# Shaping an antibody against a helix-turn-helix regulator

The starting design is an antibody Fv that sits against a Collinsella helix-turn-helix transcriptional regulator, mostly through its VH loops.

Target sequence: MPATTLAGMDTFLRKTLGQNIKARREELGLSKVDLCIAADIQRPILDRIEQGLGNIRLDTLQSLADVLKTTPSDLIKDPNEQ

Starting design: VH: QVQLQESGPGLVKPSETLSLTCTVSGGSISTRGAQWGWIRQPPGKGLEWIGSIFYSGRTYYNPSLKSRVTISVDTSKNQFSLKMNSMTAADTAVYYCAREEAGLDYGPTYIIVIIAKYWGQGTLVTVSS VL: QSALTQPPSVSGAPGQRVAISCTGSSANIGARNFVHWYQQLPRTAPKLLIYGNSNRPSGVPDRFSGSQSGTSASLVITGLQPEDEADYFCQSDPGRSSGDVFGTGTKVTVL

Numbering runs sequentially along each chain. Antibody residues carry a VH or VL label, and unlabelled residues are the target's.

CDR-H1 and CDR-H2 gather around Arg24 and Glu27 on one target helix. CDR-H3 covers Leu28, Leu30 and a second helix bearing Asp34, Ile37 and Ala38, while VL Asp93 forms a salt bridge with Lys69.

All structures and effects here come from comparing computed models, and none is measured. Each mutant is judged against the parent sequence, the best design so far.

## 1. VH Tyr106 and Tyr110

Q: What do VH p.Tyr106Gly and p.Tyr110Pro do in CDR-H3?

A: They are predicted to impair binding, and the mutant cannot be placed reliably. In the parent, VH Tyr110 hydrogen-bonds to Asp34 and lies against Ile37 and Ala38, while VH Tyr106 grazes Asp34. Losing both rings may remove packing and reshape the loop.

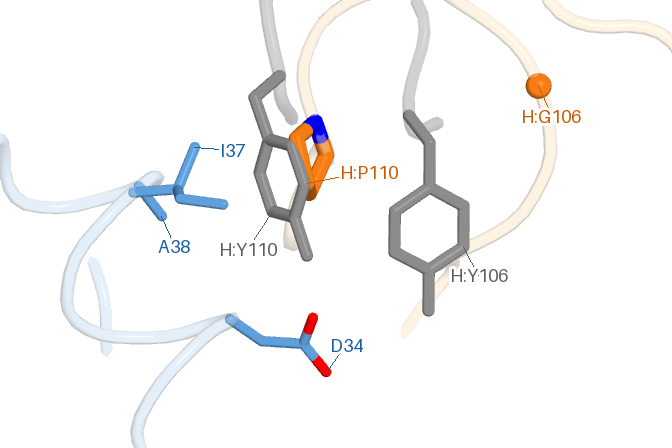
VH p.Tyr106Gly and p.Tyr110Pro near Asp34, Ile37 and Ala38, with old side chains gray, new ones orange and target residues blue. In every panel, a dashed line is a polar contact in that particular model; the text follows the consensus of the predictions, so the two can differ.

## 2. VH Phe54

Q: How does VH p.Phe54Ser fare in CDR-H2?

A: Predicted binding is essentially unchanged. The ring rests on Arg24 and Glu27, whereas serine hydrogen-bonds to Glu27 and VH Tyr55 gains contact with Glu26 and Glu27. These gains may be offset as VH Gly33 loses its backbone bond to Glu27 and VH Tyr60 leaves Arg24.

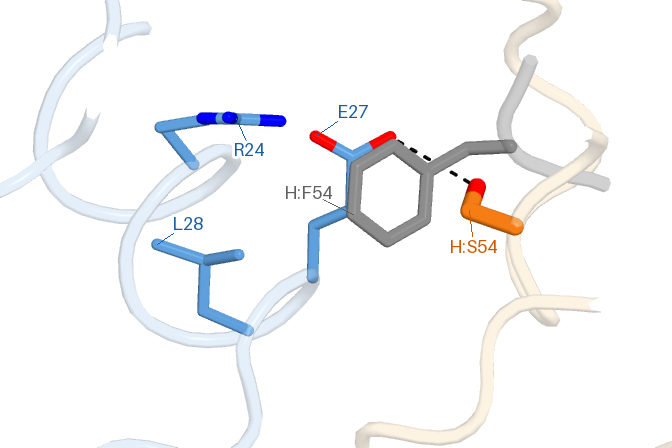
VH p.Phe54Ser with Arg24, Glu27 and Leu28.

## 3. VH Tyr110 and Ile112

Q: What follows from VH p.Tyr110Gln and p.Ile112Leu in CDR-H3?

A: The pair is predicted to impair binding, leaving no dependable pose. The parent's VH Ile112 nestles against Leu30, Asp34 and Ala38, beside VH Tyr110. Polar glutamine may suit this largely nonpolar patch poorly, or leucine's different branching may not fit.

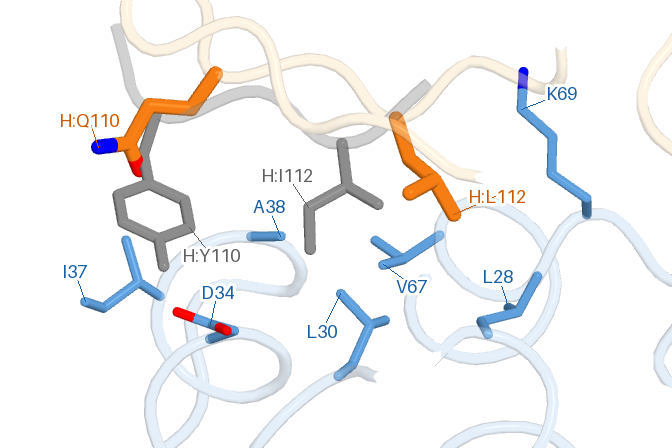
VH p.Tyr110Gln and p.Ile112Leu with Leu30, Asp34, Ile37 and Ala38.

## 4. VH Ser56

Q: How does CDR-H2 take VH p.Ser56Pro?

A: The model sees no real change in binding. Serine's hydrogen bond to Glu27 disappears, and proline makes no lasting contact. That bond seems dispensable, perhaps because Glu27 has other partners.

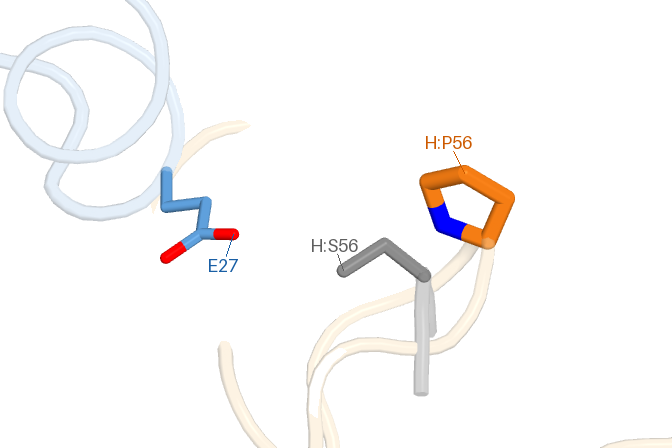
VH p.Ser56Pro beside Glu27.

## 5. VH Arg32 and VL Arg96

Q: What about VH p.Arg32Val in CDR-H1 with VL p.Arg96Lys in CDR-L3?

A: Predicted binding stays about level. Valine, like the arginine before it, only brushes Glu26, and it also skims Gly29. The lysine trades faint contact with Thr70 and Thr71 for packing against Lys69. These peripheral contacts appear to matter little here.

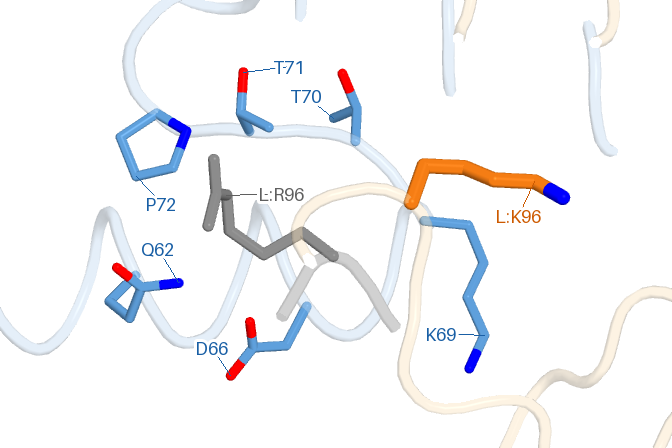
VL p.Arg96Lys near Lys69, Thr70 and Thr71.

## 6. VH Gly33

Q: What happens with VH p.Gly33Ile in CDR-H1?

A: This substitution is predicted to impair binding, and the complex becomes uncertain. Glycine bonds to Glu27 backbone to backbone. A bulky, branched side chain plausibly obstructs so close an approach.

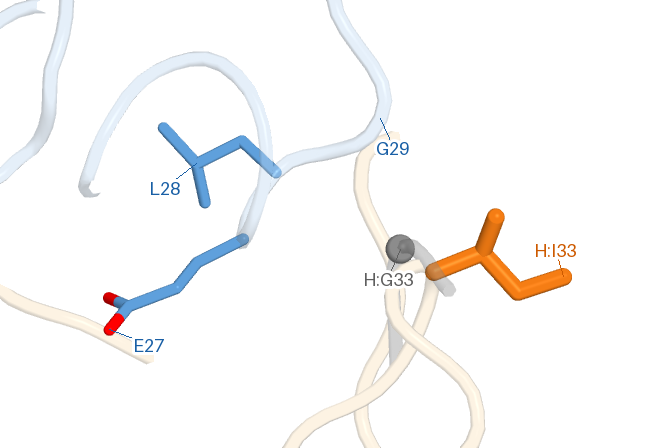
VH p.Gly33Ile with Glu27, Leu28 and Gly29.

## 7. VH Tyr60 and VL Gly95

Q: How do VH p.Tyr60Trp in CDR-H2 and VL p.Gly95Thr in CDR-L3 compare with the parent?

A: Together they are predicted to improve binding, and both are carried forward. Tryptophan keeps tyrosine's place against Arg24, offering a broader ring to the arginine. Threonine loses glycine's faint touch on Lys69, and VL Arg32 gains a hydrogen bond to Ser63. The larger ring is a plausible cause, but neither substitution is tested alone.

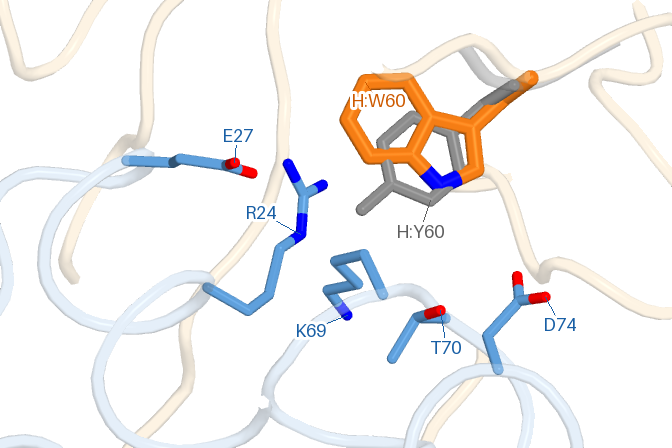
VH p.Tyr60Trp with Arg24, Glu27 and Thr70.

## 8. VH Tyr110 and Ile112

Q: What do VH p.Tyr110Phe and p.Ile112Tyr do in CDR-H3?

A: They are predicted to impair binding severely. Phenylalanine preserves the packing but cannot hydrogen-bond to Asp34. In this parent, VH Ile112 contacts Leu30, Asp34, Ala38 and Val67, and its backbone bonds to Lys69. Tyrosine there reaches only Leu28 and Leu30, suggesting that it is too large for the niche.

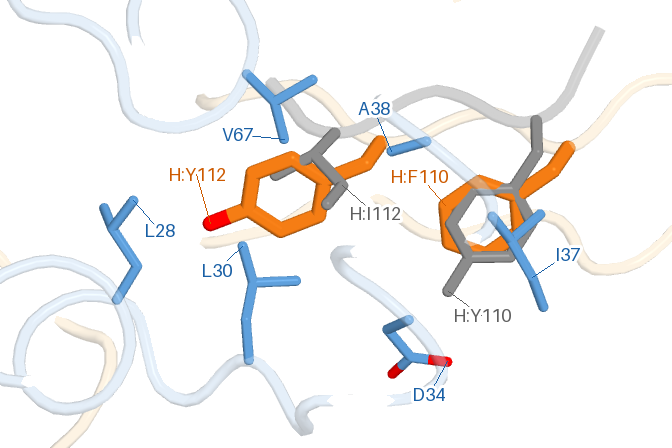
VH p.Tyr110Phe and p.Ile112Tyr among Leu28, Leu30, Asp34, Ala38 and Val67.

## 9. VH Arg32 and Phe54

Q: What comes of VH p.Arg32Ser in CDR-H1 with p.Phe54Ser in CDR-H2?

A: The combination is predicted to improve binding greatly and becomes the parent sequence. VH Ser32 replaces a salt bridge to Glu26 with hydrogen bonds to the backbones of Glu26 and Gly29. VH Ser54 hydrogen-bonds to Glu27, where the ring merely rested. VH Tyr55 and Ser56 also engage Glu27, and VH Arg58 reaches Asp74.

Smaller side chains may let both loops settle around the helix end. Since VH p.Phe54Ser alone is neutral in mutant 2, any benefit from it seems to depend on the other substitutions.

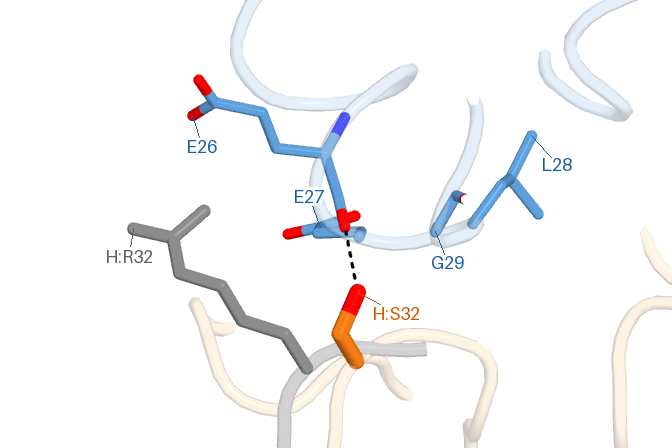
VH p.Arg32Ser beside Glu26, Glu27 and Gly29.

## 10. VH Tyr110 and Val113

Q: How do VH p.Tyr110Trp and p.Val113Ile fare in CDR-H3?

A: No appreciable change in binding is predicted. Tryptophan covers Asp34, Ile37 and Ala38 without tyrosine's hydrogen bond, suggesting that this bond is optional. VH residue 113 still just grazes Lys69, and VH Ile112 loses Ala38.

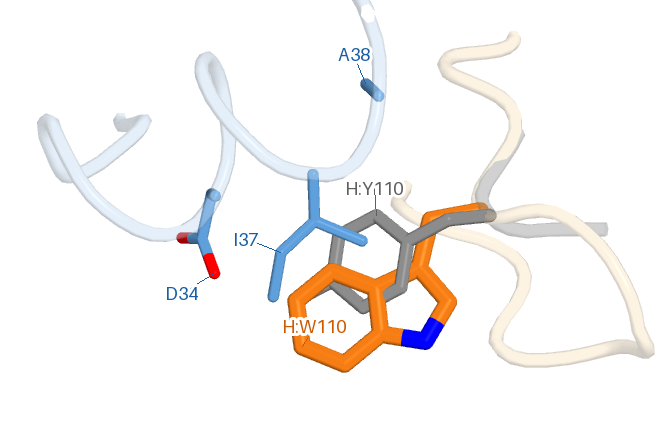
VH p.Tyr110Trp against Asp34, Ile37 and Ala38.

## 11. VH Asp105

Q: What is the effect of VH p.Asp105Leu in CDR-H3?

A: It is predicted to improve binding and joins the parent sequence. Neither side chain holds a steady target contact, so the effect appears indirect. VH Thr109 gains a hydrogen bond to the Ile37 backbone, while VH Tyr110 loses its bond to Asp34 and VH Ile112 leaves Ala38. Removing the charge may let the loop reseat.

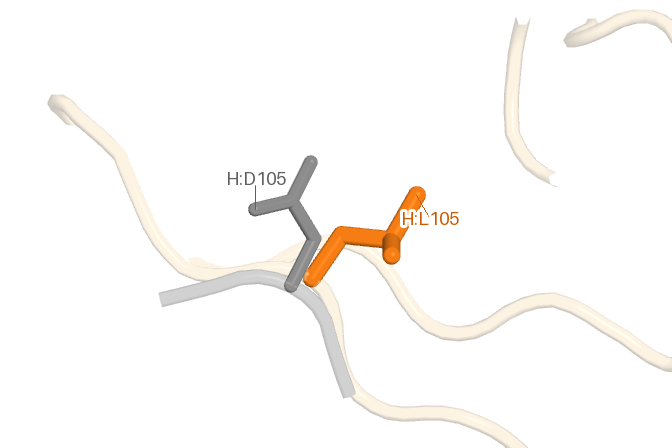
VH p.Asp105Leu, with no target residue close enough to draw.

## 12. VH Tyr110

Q: How does CDR-H3 respond to VH p.Tyr110Met?

A: Binding is predicted to hold steady. Methionine covers Asp34, Ile37 and Ala38 as tyrosine does, though VH Leu104 slips off Asp34. Nonpolar surface seems sufficient here, even without a ring.

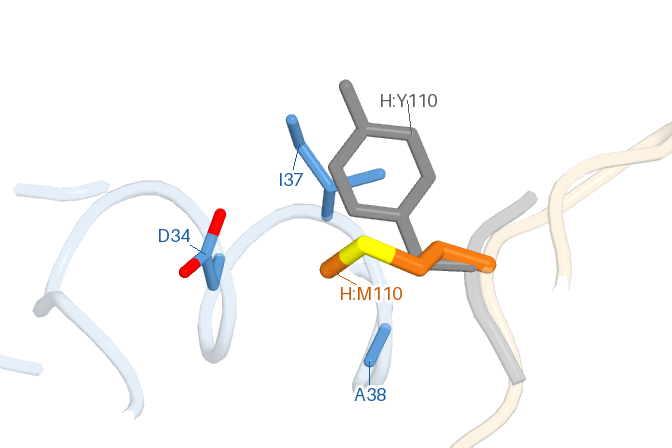
VH p.Tyr110Met against Asp34, Ile37 and Ala38.

## 13. VH Gly33 and Ala102

Q: What about VH p.Gly33Lys in CDR-H1 with p.Ala102Met in CDR-H3?

A: This mutant is predicted to impair binding. Lysine retains the backbone bond to Glu27 and leans on Gly29, but VH Ser32 loses its bond to Gly29. Methionine extends alanine's Leu28 contact to Leu30. Crowding at VH position 33 would fit mutant 6, though methionine may contribute.

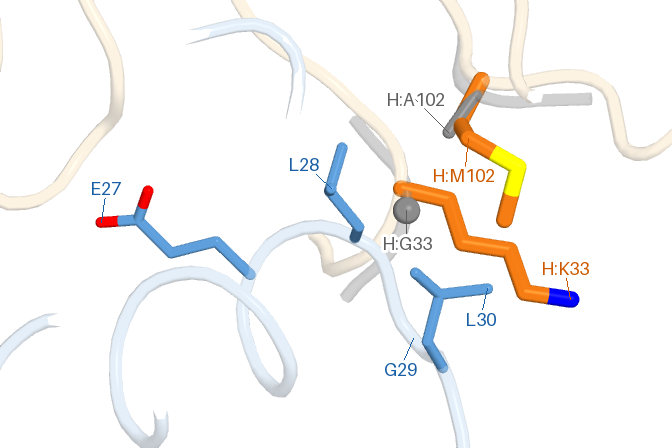
VH p.Gly33Lys and p.Ala102Met with Glu27, Leu28, Gly29 and Leu30.

## 14. VL Pro94

Q: What does VL p.Pro94Ala do in CDR-L3?

A: It leaves predicted binding much as it is. Proline only skims Lys69 and alanine makes no persistent contact, so there is apparently little to lose.

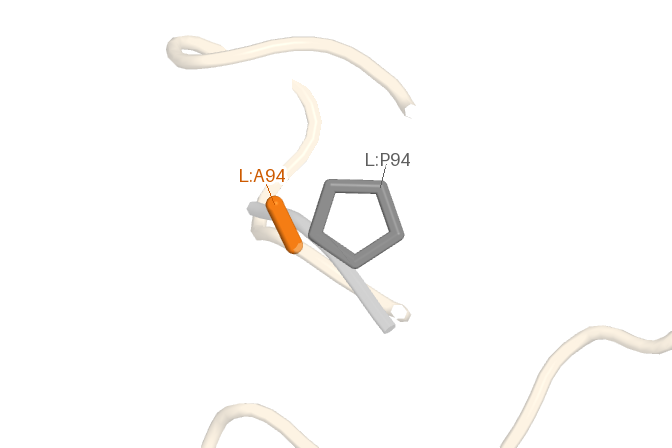
VL p.Pro94Ala, with no target residue near enough to show.

## 15. VH Ser54 and Trp60

Q: What follows from VH p.Ser54Asn and p.Trp60Phe in CDR-H2?

A: They are predicted to impair binding sharply. Asparagine touches Glu27 without serine's hydrogen bond. Phenylalanine still meets Arg24 and Thr70 but lacks the ring NH needed for the hydrogen bond tryptophan makes to Thr70 in this parent. VH Arg58 leaves Asn20 and Asp74 and sits near the like-charged Arg24, while VH Thr109 loses its Ile37 bond. Either substitution could drive this disruption.

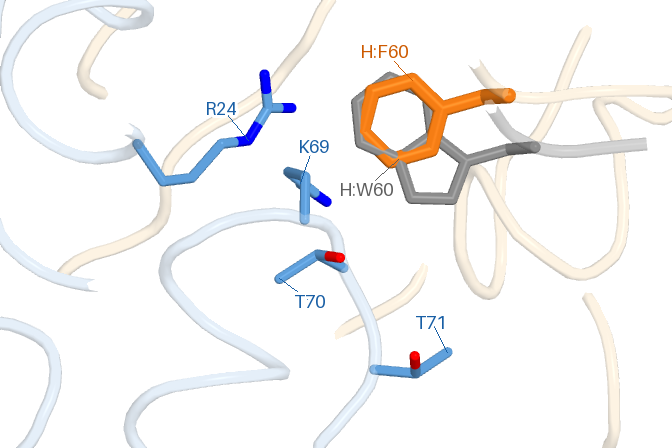
VH p.Trp60Phe with Arg24, Lys69 and Thr70.

## 16. VH Ala102 and Tyr110

Q: How do VH p.Ala102Arg and p.Tyr110Val fare in CDR-H3?

A: The predicted effect on binding is negligible. Arginine keeps alanine's Leu28 contact and adds hydrogen bonds to the backbones of Leu28 and Gly29. Valine holds Ile37 and Ala38 but falls short of Asp34, which VH Leu104 also leaves and VH Tyr106 picks up. Gains and losses may cancel.

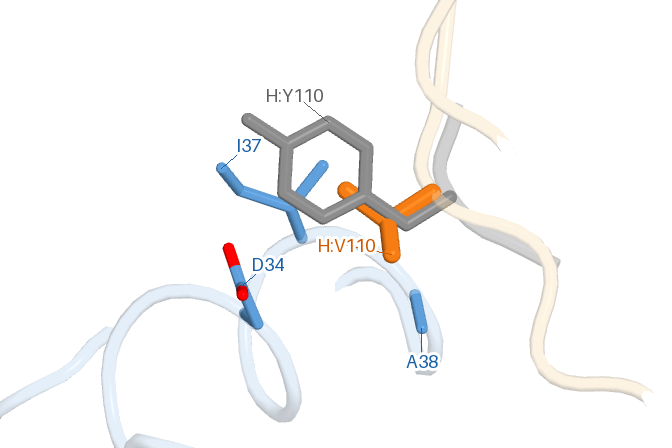
VH p.Tyr110Val near Asp34, Ile37 and Ala38.

## 17. VH Ser32 and Ser54

Q: What happens with VH p.Ser32Asp in CDR-H1 and p.Ser54Ala in CDR-H2?

A: Predicted binding is about the same. Aspartate rests on Glu26 without serine's backbone bonds, alanine trades the Glu27 bond for glancing contact, and VH Arg58 loses Asn20. This suggests that compactness matters more here than the serines' hydrogen bonds.

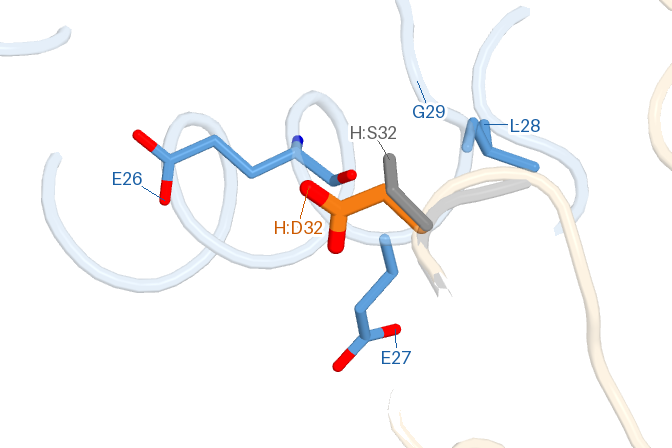
VH p.Ser32Asp beside Glu26, Glu27 and Gly29.

## What the predictions favor

The best design is mutant 11, carrying VH p.Arg32Ser, p.Phe54Ser, p.Tyr60Trp and p.Asp105Leu with VL p.Gly95Thr. It is predicted to bind far better than the start, with a confidently modelled interface.

Final design: VH: QVQLQESGPGLVKPSETLSLTCTVSGGSISTSGAQWGWIRQPPGKGLEWIGSISYSGRTWYNPSLKSRVTISVDTSKNQFSLKMNSMTAADTAVYYCAREEAGLLYGPTYIIVIIAKYWGQGTLVTVSS VL: QSALTQPPSVSGAPGQRVAISCTGSSANIGARNFVHWYQQLPRTAPKLLIYGNSNRPSGVPDRFSGSQSGTSASLVITGLQPEDEADYFCQSDPTRSSGDVFGTGTKVTVL

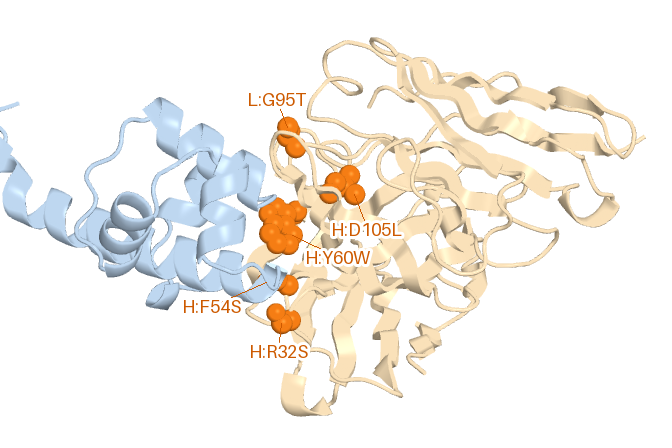
The final complex, with the target pale blue, the binder pale orange and side chains that differ from the start as orange spheres.

Around Glu26, Glu27 and Gly29, the predictions favor compact residues at VH 32 and 54 together, and glycine at VH 33. At Arg24 and Thr70, they favor VH Trp60, with VH Gln35 bonding to Arg24 and VH Arg58 pairing with Glu27 and Asp74.

The patch around Leu30, Ile37 and Ala38 appears to want nonpolar cover: isoleucine at VH 112, and tyrosine, tryptophan, methionine or possibly valine at VH 110. Leucine is preferred to aspartate at VH 105. VL Asp93 supplies Lys69 with an opposite charge, though it is never varied.

The models argue against large side chains at VH 33. They also disfavor these VH pairs, whose members are not tested separately: Gly106 with Pro110, Gln110 with Leu112, Phe110 with Tyr112, and Asn54 with Phe60.